The target is a MafI family immunity protein from Enterobacteriaceae.

Target sequence: MREGIKTFGARFAGRVNAEKLRFAIEYVDFGESGLAFETICDYIVEEDAPISEEEYRLAVEIFNDYGGKWGGFSIEHMKALIVKEGGSAL

Starting antibody Fv, numbered sequentially along each chain: VH: EVQLVQSGAEVKKPGASVKVSCKASGYTSTRSLVSWVRQAPGQRLEWMGYIFIRFNIIKYNEKFTGRVTITRDTSASTAYMELSSLRSEDTAVYYCARIDLEDEDGYPIIREYWGQGTLVTVSS VL: DIQMTQSPSSLSASVGDRVTITCRASQDIGDELNWYQQKPGKAPKLLLYYASNLYSGVPSRFSGSGSGTDYTLTISSLQPEDFATYFCQQGYTRPSTFGGGTKVEIK

A model of the two together, with the target as the first chain:
Amino acid sequence: MREGIKTFGARFAGRVNAEKLRFAIEYVDFGESGLAFETICDYIVEEDAPISEEEYRLAVEIFNDYGGKWGGFSIEHMKALIVKEGGSAL
Amino acid sequence: EVQLVQSGAEVKKPGASVKVSCKASGYTSTRSLVSWVRQAPGQRLEWMGYIFIRFNIIKYNEKFTGRVTITRDTSASTAYMELSSLRSEDTAVYYCARIDLEDEDGYPIIREYWGQGTLVTVSS
Amino acid sequence: DIQMTQSPSSLSASVGDRVTITCRASQDIGDELNWYQQKPGKAPKLLLYYASNLYSGVPSRFSGSGSGTDYTLTISSLQPEDFATYFCQQGYTRPSTFGGGTKVEIK
């Protein structure tokens, strides 16, 4: 689970500010994985980062692991950021 | 060495508001998370919300989102928590806690600092 | 919200005693549990994070164990400065929640 959040966050290097991502990911090592996840999702939405269907499904899986508390508002908004397989760059 | 100094004790009437300050000294980095927790007499700690200072990202405990406002003034190295529509059950000591995950040079550390607490008494 | 249940609520012990305090979460919290020490009129101090990691400057007589829903703080040989109240805290879900505390008193 914790490695899943770090791996999830790391995928967005280049689509989300790298300094923000590193800062959020580091909370996983403090035992604040839900905080880290919510913050990463917030950054994705704030920066309008394009995401894949796979990335969206991974976010939902992580959200459900935390009992549906962290990142839910941002996950709902991330649906609009999905770029279909084979879709063009932004 | 980081020290957090909170504003002084306050006595308020029901329906009023209180704003507690939390000033950091020694180290001026904005790369920190500041949490606000409270402790009513003889009760457990209760988390109210936090702010990521550098990014001005704020999250609240849902119990308080209609009444709590957390802000910061980075030029003064100060975070604030304002609680409105005070009730007698809001009588508590209010703490700020700062969590740093990197040092001045960007190396990973875990450092947690607490303010001395601010007693807020709500009485009619 | 995740409920954190500590036991015992208080205990009396002598210097040199081994002290064990338990904390139970209402659901699995994936070791995202911290332990705090608090003395009267003072702010809490972090002792352990992530269930078992010793915070900087905390004496090695403090240790943590457990997983899932059940966690334990152990003080291997109680010292005079250890008479305090101890809290657990989960960081797994928002809002972060705290245990009711265990007061450790001198016998």

All structures and binding outcomes here come from computation, and none has been measured.

## Variant 1: VH33 and VH59

Mutating VH Leu33 to Phe and VH Lys59 to Arg lowers predicted affinity, so the starting design remains the incumbent. The leucine rests against target Tyr27 and Leu35, while the lysine pairs with target Glu38 and Asp42. Both replacements are bulkier, but the variant has no reliable pose to show whether either causes crowding.

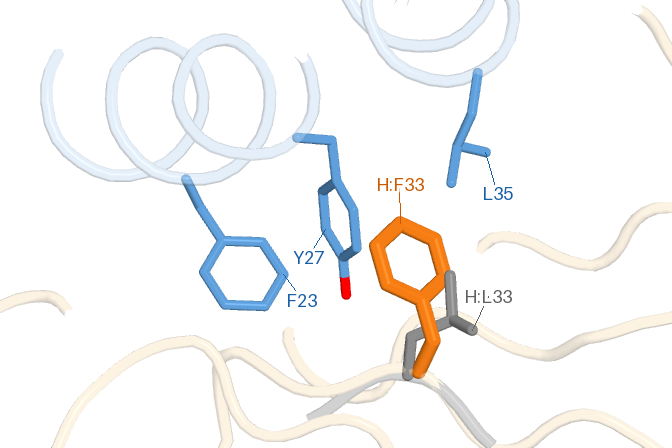
VH Leu33 to Phe, overlaid on the incumbent's pose near target Phe23, Tyr27 and Leu35, with the old side chain gray, the new one orange and target residues blue. Throughout, dashed lines are the polar contacts of just the one model drawn; the text goes by what most predictions agree on, which may be fewer bonds.

## Variant 2: VH54 and VL93

With VH Arg54 to Tyr and VL Thr93 to Asp, predicted binding is essentially unchanged. VH54 gives up its salt bridge to target Glu19, while VL93 gains one to target Lys69 and loses contact with Trp70. These changes may cancel, or neither position may contribute much. The incumbent stays.

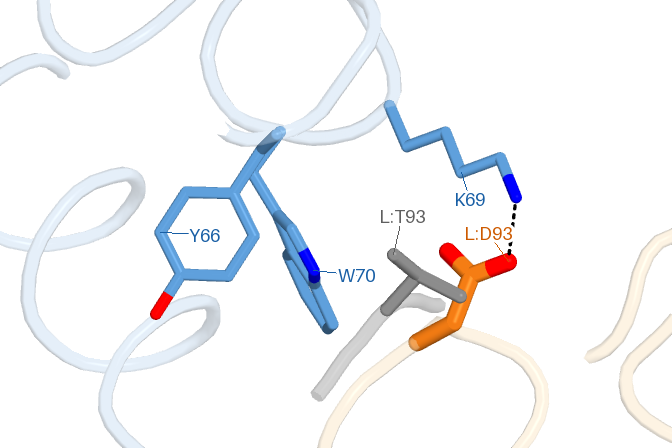
VL Thr93 to Asp beside target Tyr66, Lys69 and Trp70.

## Variant 3: VH31 and VL92

The variant carrying VH Arg31 to Lys and VL Tyr92 to Glu is predicted to bind worse and is dropped. Its pose is uncertain. Lysine retains the charge that pairs with target Glu19, but glutamate removes a ring lying against target Tyr66 and could bring negative charge near Asp65, making it the likelier culprit.

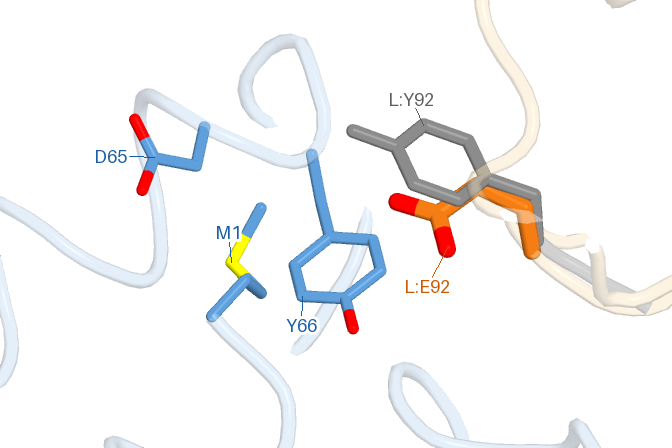
VL Tyr92 to Glu, overlaid on the incumbent's pose near target Met1, Asp65 and Tyr66.

## Variant 4: VH101 and VL31

Predicted binding is reduced by VH Leu101 to Ile with VL Asp31 to Tyr, and neither is kept. The leucine sits against target Glu26, Tyr27 and Phe30, whereas the aspartate makes no consistent contact. Branching closer to the backbone might spoil the fit at VH101, though the modelled complex is too uncertain to tell.

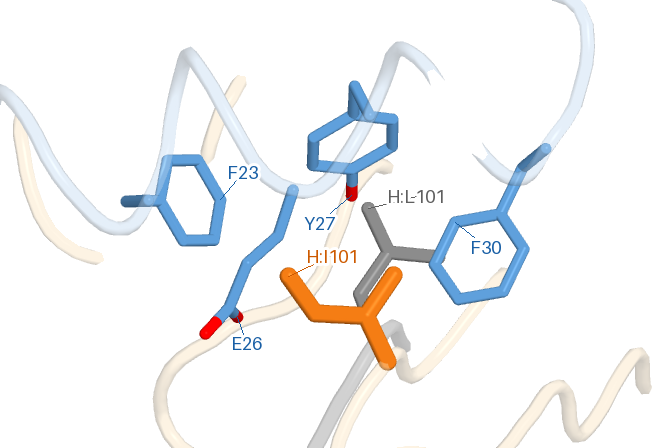
VH Leu101 to Ile among target Phe23, Glu26, Tyr27 and Phe30.

## Variant 5: VH31 and VH55

Combining VH Arg31 to Tyr with VH Phe55 to Asp raises predicted affinity, and this becomes the incumbent. The arginine paired with target Glu19 but also sat near the like charge of Arg22. Tyrosine lies against Glu19 and Phe23 without that repulsion.

At VH55, aspartate gives up contact with target Phe23 but forms a salt bridge to Lys20 and a hydrogen bond to Tyr43. Better charge matching at both sites plausibly outweighs the lost bridges to Glu19, including the one from VH Arg54.

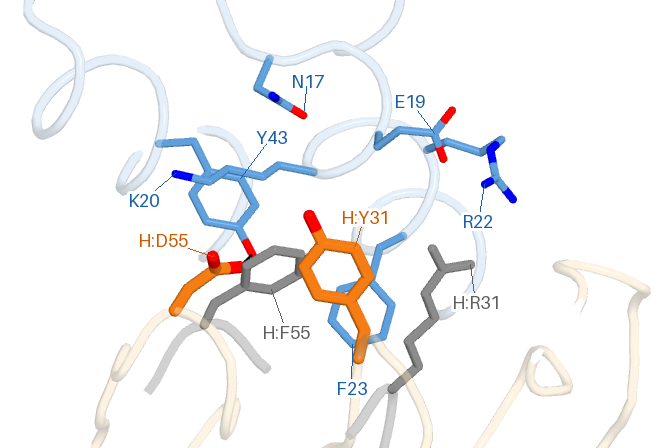
VH Arg31 to Tyr and VH Phe55 to Asp, with target Glu19, Lys20, Arg22, Phe23 and Tyr43.

## Variant 6: VH33, VH57 and VL50

Together, VH Leu33 to Ile, VH Ile57 to Ser and VL Tyr50 to Arg are predicted to destabilize the complex severely, so the incumbent stands. No dependable pose emerges. Serine would offer less surface to target Tyr43, and arginine would face target Arg2 with a like charge where tyrosine made a hydrogen bond. The isoleucine's effect beside target Tyr27 and Leu35 cannot be separated from these.

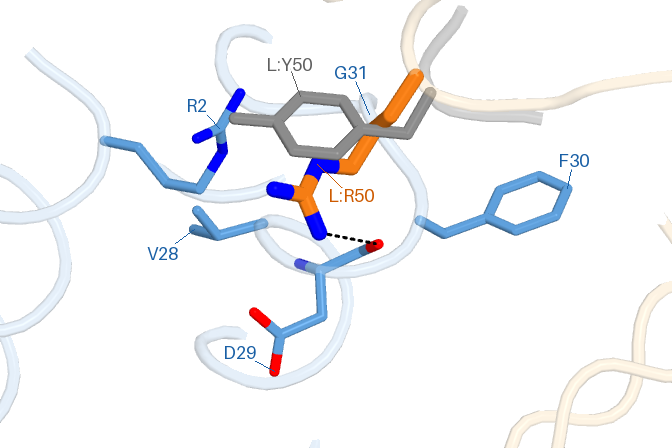
VL Tyr50 to Arg near target Arg2, Asp29, Phe30 and Gly31.

## Variant 7: VH31 and VL94

Predicted affinity is far lower with VH Tyr31 to Arg and VL Arg94 to His, and both are discarded. The model cannot place this variant with confidence. The first mutation removes the ring from target Phe23 and returns positive charge to the vicinity of Arg22. The second probably forfeits a salt bridge to target Glu38, since histidine is shorter and mostly neutral.

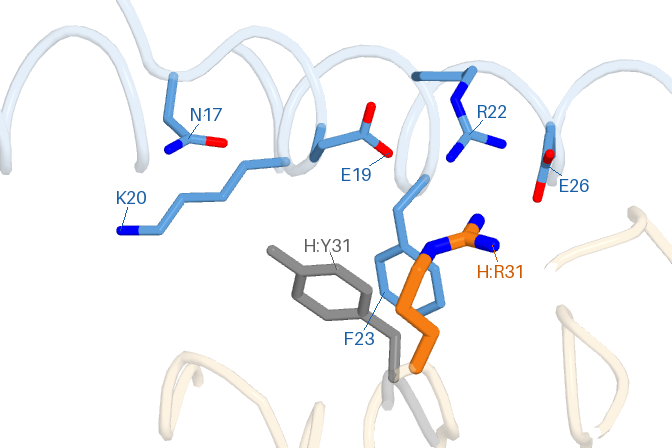
VH Tyr31 to Arg, overlaid on the incumbent's pose near target Glu19, Arg22 and Phe23.

## Variant 8: VH50, VL49 and VL50

A variant with VH Tyr50 to Arg, VL Tyr49 to Asn and VL Tyr50 to Gly is predicted to bind much worse and is set aside. In the incumbent, VH Tyr50 meets target Leu35, VL Tyr49 meets Phe30, and VL Tyr50 meets Arg2 and Gly31. Removing so much aromatic surface is a plausible cause, although the new pose is unresolved.

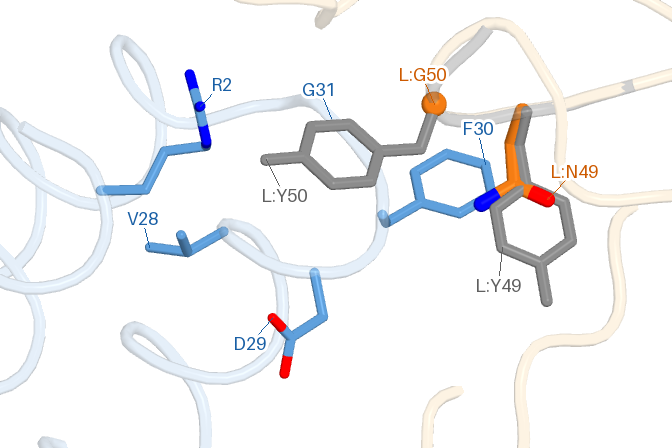
VL Tyr49 to Asn and VL Tyr50 to Gly, overlaid on the incumbent's pose near target Arg2, Phe30 and Gly31.

## Variant 9: VH52 and VH99

Changing VH Phe52 to Val and VH Ile99 to Phe reduces predicted binding, leaving the incumbent in place. Phenylalanine at VH52 spans target Phe23, Tyr27, Leu35 and Thr39, but valine reaches only Phe23. VH99 still touches target Phe30 but loses its backbone hydrogen bond to Tyr27. A restored bridge from VH Arg54 to target Glu19 apparently cannot compensate.

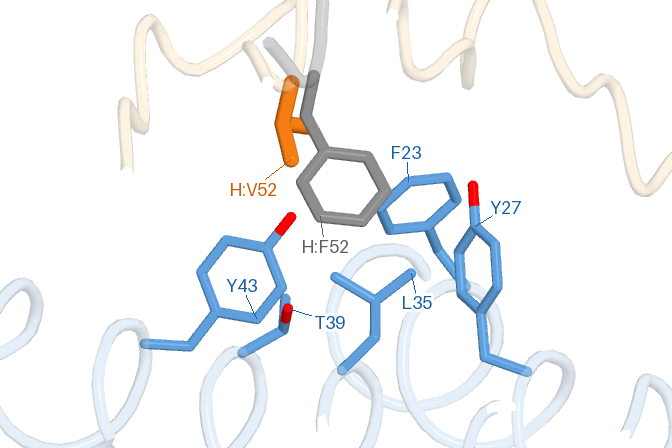
VH Phe52 to Val among target Phe23, Tyr27, Leu35 and Thr39.

## Variant 10: VL50 and VL91

Predicted binding improves with VL Tyr50 to Phe and VL Gly91 to Lys, and both are carried forward. Phenylalanine loses the hydrogen bond to target Arg2 but extends the ring's contacts to Asp29 and Phe30. Lysine trades glycine's backbone hydrogen bond with target Ser33 for a salt bridge to target Glu32.

VH Tyr50 also gains a hydrogen bond to target Glu38, while VH Ile99 and VL Leu46 lose contact with Phe30. Either mutation could account for the net gain.

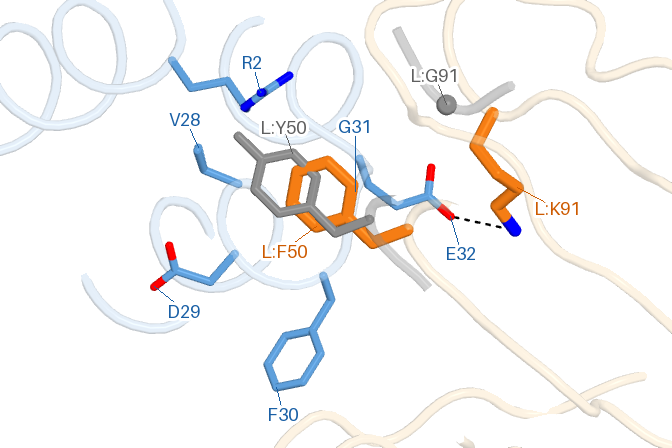
VL Tyr50 to Phe and VL Gly91 to Lys, with target Arg2, Asp29, Phe30, Gly31 and Glu32.

## Variant 11: VL30 and VL92

The pair VL Gly30 to Arg and VL Tyr92 to Phe is predicted to stabilize the complex, giving a new incumbent. Glycine offered only a backbone hydrogen bond to target Arg2. Arginine reaches target Asp65, forming a salt bridge and a hydrogen bond to its backbone. VL92 keeps its contact with target Tyr66 and its backbone bond to Trp70, so the arginine is the likelier contributor.

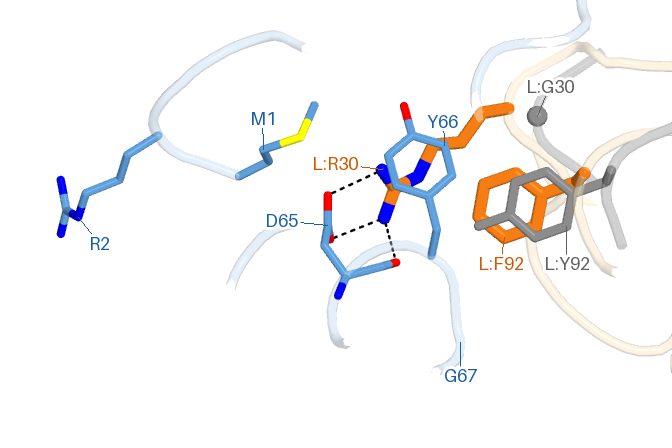
VL Gly30 to Arg and VL Tyr92 to Phe near target Arg2, Asp65 and Tyr66.

## Variant 12: VL92 and VL94

With VL Phe92 to Val and VL Arg94 to Ala, predicted affinity falls sharply, and the incumbent holds. Valine keeps the same partners, target Tyr66 and Trp70, though with less surface to offer. Alanine still touches Trp70 but cannot pair with target Glu38. VH Lys59 takes up that bridge and abandons target Asp42, suggesting that the acidic patch needs both basic side chains.

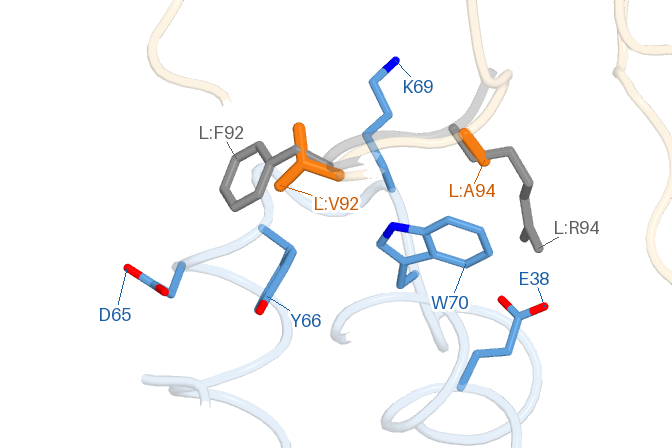
VL Phe92 to Val and VL Arg94 to Ala near target Glu38, Tyr66 and Trp70.

## Variant 13: VH31, VH59 and VL50

Mutating VH Tyr31 to Arg, VH Lys59 to Ile and VL Phe50 to Asp gives lower predicted affinity, and none is retained. The pose shifts. VH31 leaves target Glu19 and Phe23 to pair with Glu26, and VH59 exchanges its bridge to target Asp42 for contact with Leu35. VL50 pairs with target Arg2 but leaves Asp29, Phe30 and Gly31, while VH Asp55 loses target Tyr43. The new salt bridges seem a poor trade for these contacts.

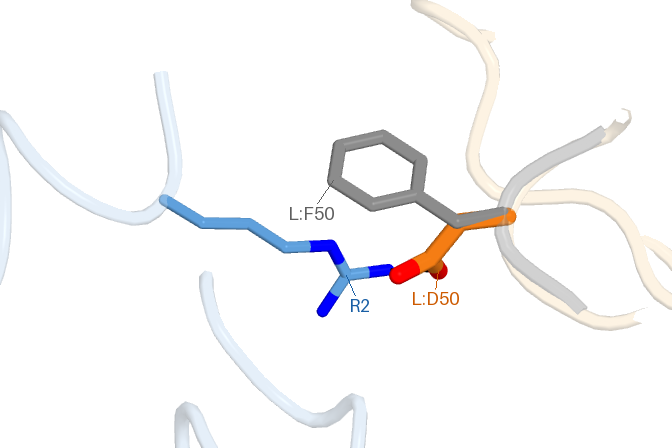
VL Phe50 to Asp beside target Arg2, with the incumbent overlaid on the variant's pose.

## Variant 14: VH33, VH103 and VH108

The combination of VH Leu33 to Tyr, VH Asp103 to Glu and VH Pro108 to Thr is predicted to bind better and becomes the incumbent. All three old residues make marginal contact at best. Tyrosine now lies against target Tyr27 and Leu35 and hydrogen bonds to target Glu32. Phenylalanine in variant 1 lacked that hydroxyl, but its accompanying mutation clouds the comparison.

The longer glutamate takes over the bridge to target Arg22 from VH Glu102. Threonine hydrogen bonds to target Glu26 and touches Phe30, so each mutation may contribute.

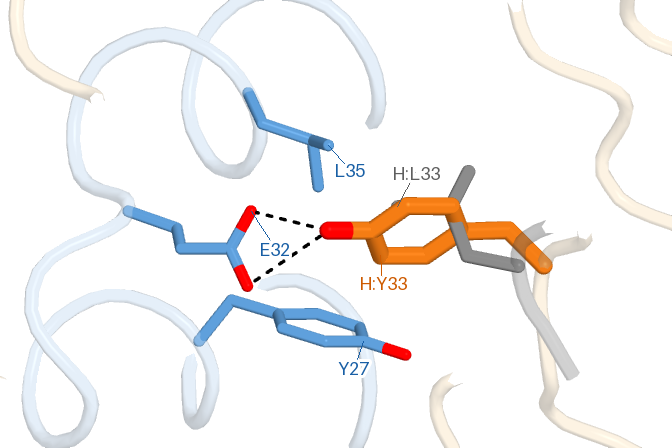
VH Leu33 to Tyr with target Tyr27, Glu32 and Leu35.

## Variant 15: VH52 and VH109

Predicted binding barely moves with VH Phe52 to His and VH Ile109 to Glu, so neither is adopted. Histidine leaves target Tyr27 and Leu35 for Tyr43, and VH Tyr33 switches its hydrogen bond from target Glu32 to Thr39. VH109 only grazes target Phe30 in either form, which may explain its tolerance of a charge.

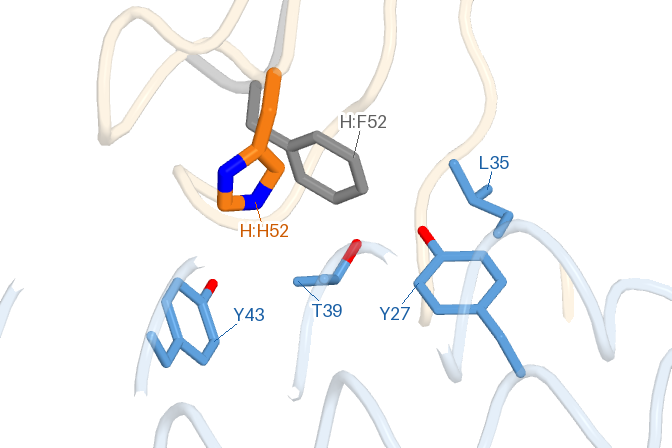
VH Phe52 to His among target Tyr27, Leu35, Thr39 and Tyr43.

## Variant 16: VH52 and VL94

Introducing VH Phe52 to Tyr and VL Arg94 to Lys leaves predicted affinity about level, and the incumbent continues. The tyrosine moves from target Tyr27 and Leu35 toward Thr39 and Tyr43, hydrogen bonding to the latter. VH Tyr33 again switches to Thr39. Lysine preserves the bridge to target Glu38 and the contact with Trp70, suggesting that positive charge is what matters at VL94.

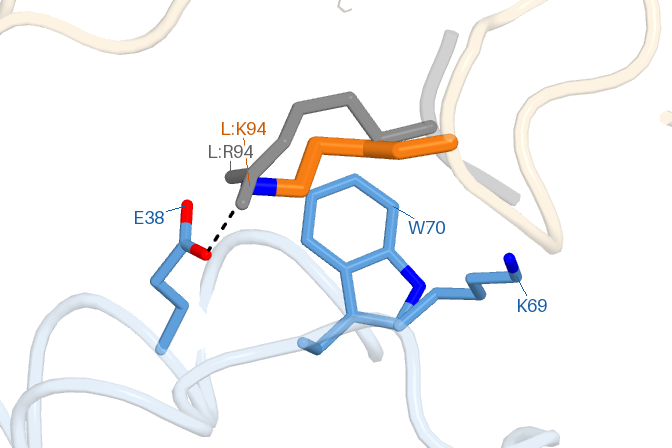
VL Arg94 to Lys with target Glu38, Lys69 and Trp70.

## Variant 17: VH31, VL30 and VL94

Predicted binding is reduced when VH Tyr31 to Arg joins VL Arg30 to Gly and VL Arg94 to His, so these are left behind. VH31 keeps target Phe23 and pairs with Glu26, but loses Glu19 and Lys20. Glycine cannot reach target Asp65, and histidine makes a hydrogen bond to target Glu38 in place of the salt bridge while losing Trp70. The lost VL charge pairs plausibly contribute to the decline.

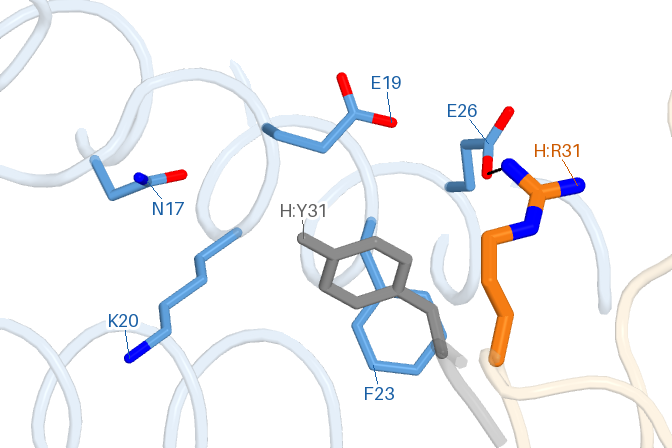
VH Tyr31 to Arg near target Glu19, Lys20, Phe23 and Glu26.

## Variant 18: VH52 and VL93

With VH Phe52 to Trp and VL Thr93 to Ser, predicted affinity is higher, and both are kept. Tryptophan holds target Tyr27 and Leu35, which valine, histidine and tyrosine all relinquished, and adds a hydrogen bond to Thr39. VH Ile99 also regains its backbone bond to Tyr27. Serine only brushes target Lys69, which threonine contacted, so the tryptophan probably supplies the gain.

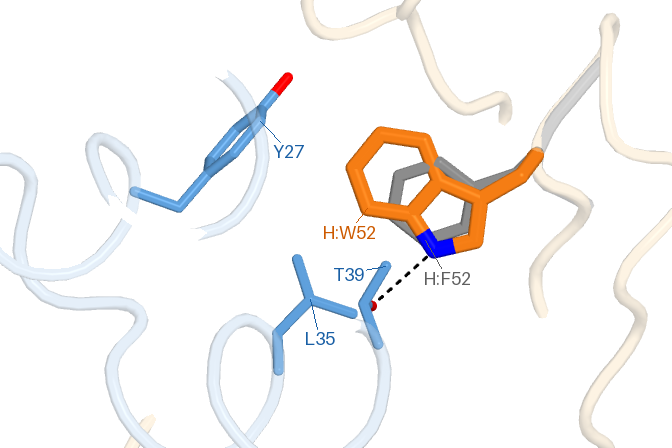
VH Phe52 to Trp with target Tyr27, Leu35 and Thr39.

## What the target wants

Variant 18 is the best design overall, combining the mutations from variants 5, 10, 11, 14 and 18. It has a confidently modelled interface and is predicted to bind far better than the start.

Final sequence: VH: EVQLVQSGAEVKKPGASVKVSCKASGYTSTYSYVSWVRQAPGQRLEWMGYIWIRDNIIKYNEKFTGRVTITRDTSASTAYMELSSLRSEDTAVYYCARIDLEEEDGYTIIREYWGQGTLVTVSS VL: DIQMTQSPSSLSASVGDRVTITCRASQDIRDELNWYQQKPGKAPKLLLYFASNLYSGVPSRFSGSGSGTDYTLTISSLQPEDFATYFCQQKFSRPSTFGGGTKVEIK

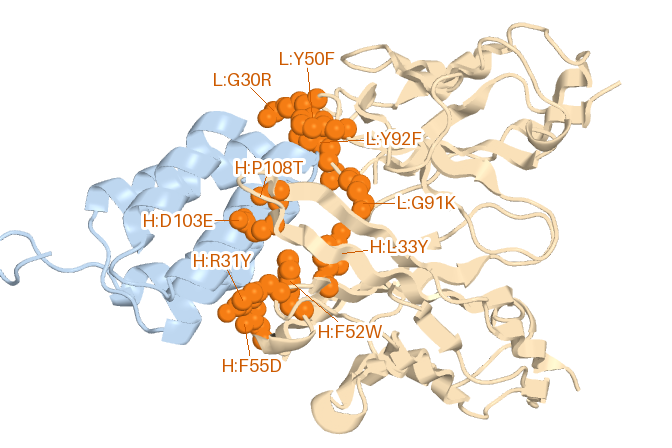
The final complex, with the target pale blue, the binder pale orange and side chains that differ from the start as orange spheres.

The predictions favor aromatic coverage of the target's helical face. VH Tyr31 covers target Phe23, while VH Tyr33, Tyr50 and Trp52 gather around Leu35, with hydrogen bonds to target Glu32, Glu38 and Thr39, respectively. VH Leu101, VH Thr108, VL Tyr49 and VL Phe50 surround target Phe30, and VL Phe92 meets Tyr66.

Around this core, they favor complementary charges. Basic residues at VL30, VL91, VL94 and VH59 pair with target Asp65, Glu32, Glu38 and Asp42, respectively, and acids at VH55 and VH103 pair with Lys20 and Arg22. VH54, VH109 and VL93 appear more permissive.

The predictions argue against shrinking VH52 or VL92 to valine, replacing the rings at VH31, VL50 or VL92 with charged residues, and removing the positive charge at VL94. Since every variant combines mutations, these preferences for individual positions remain inferences.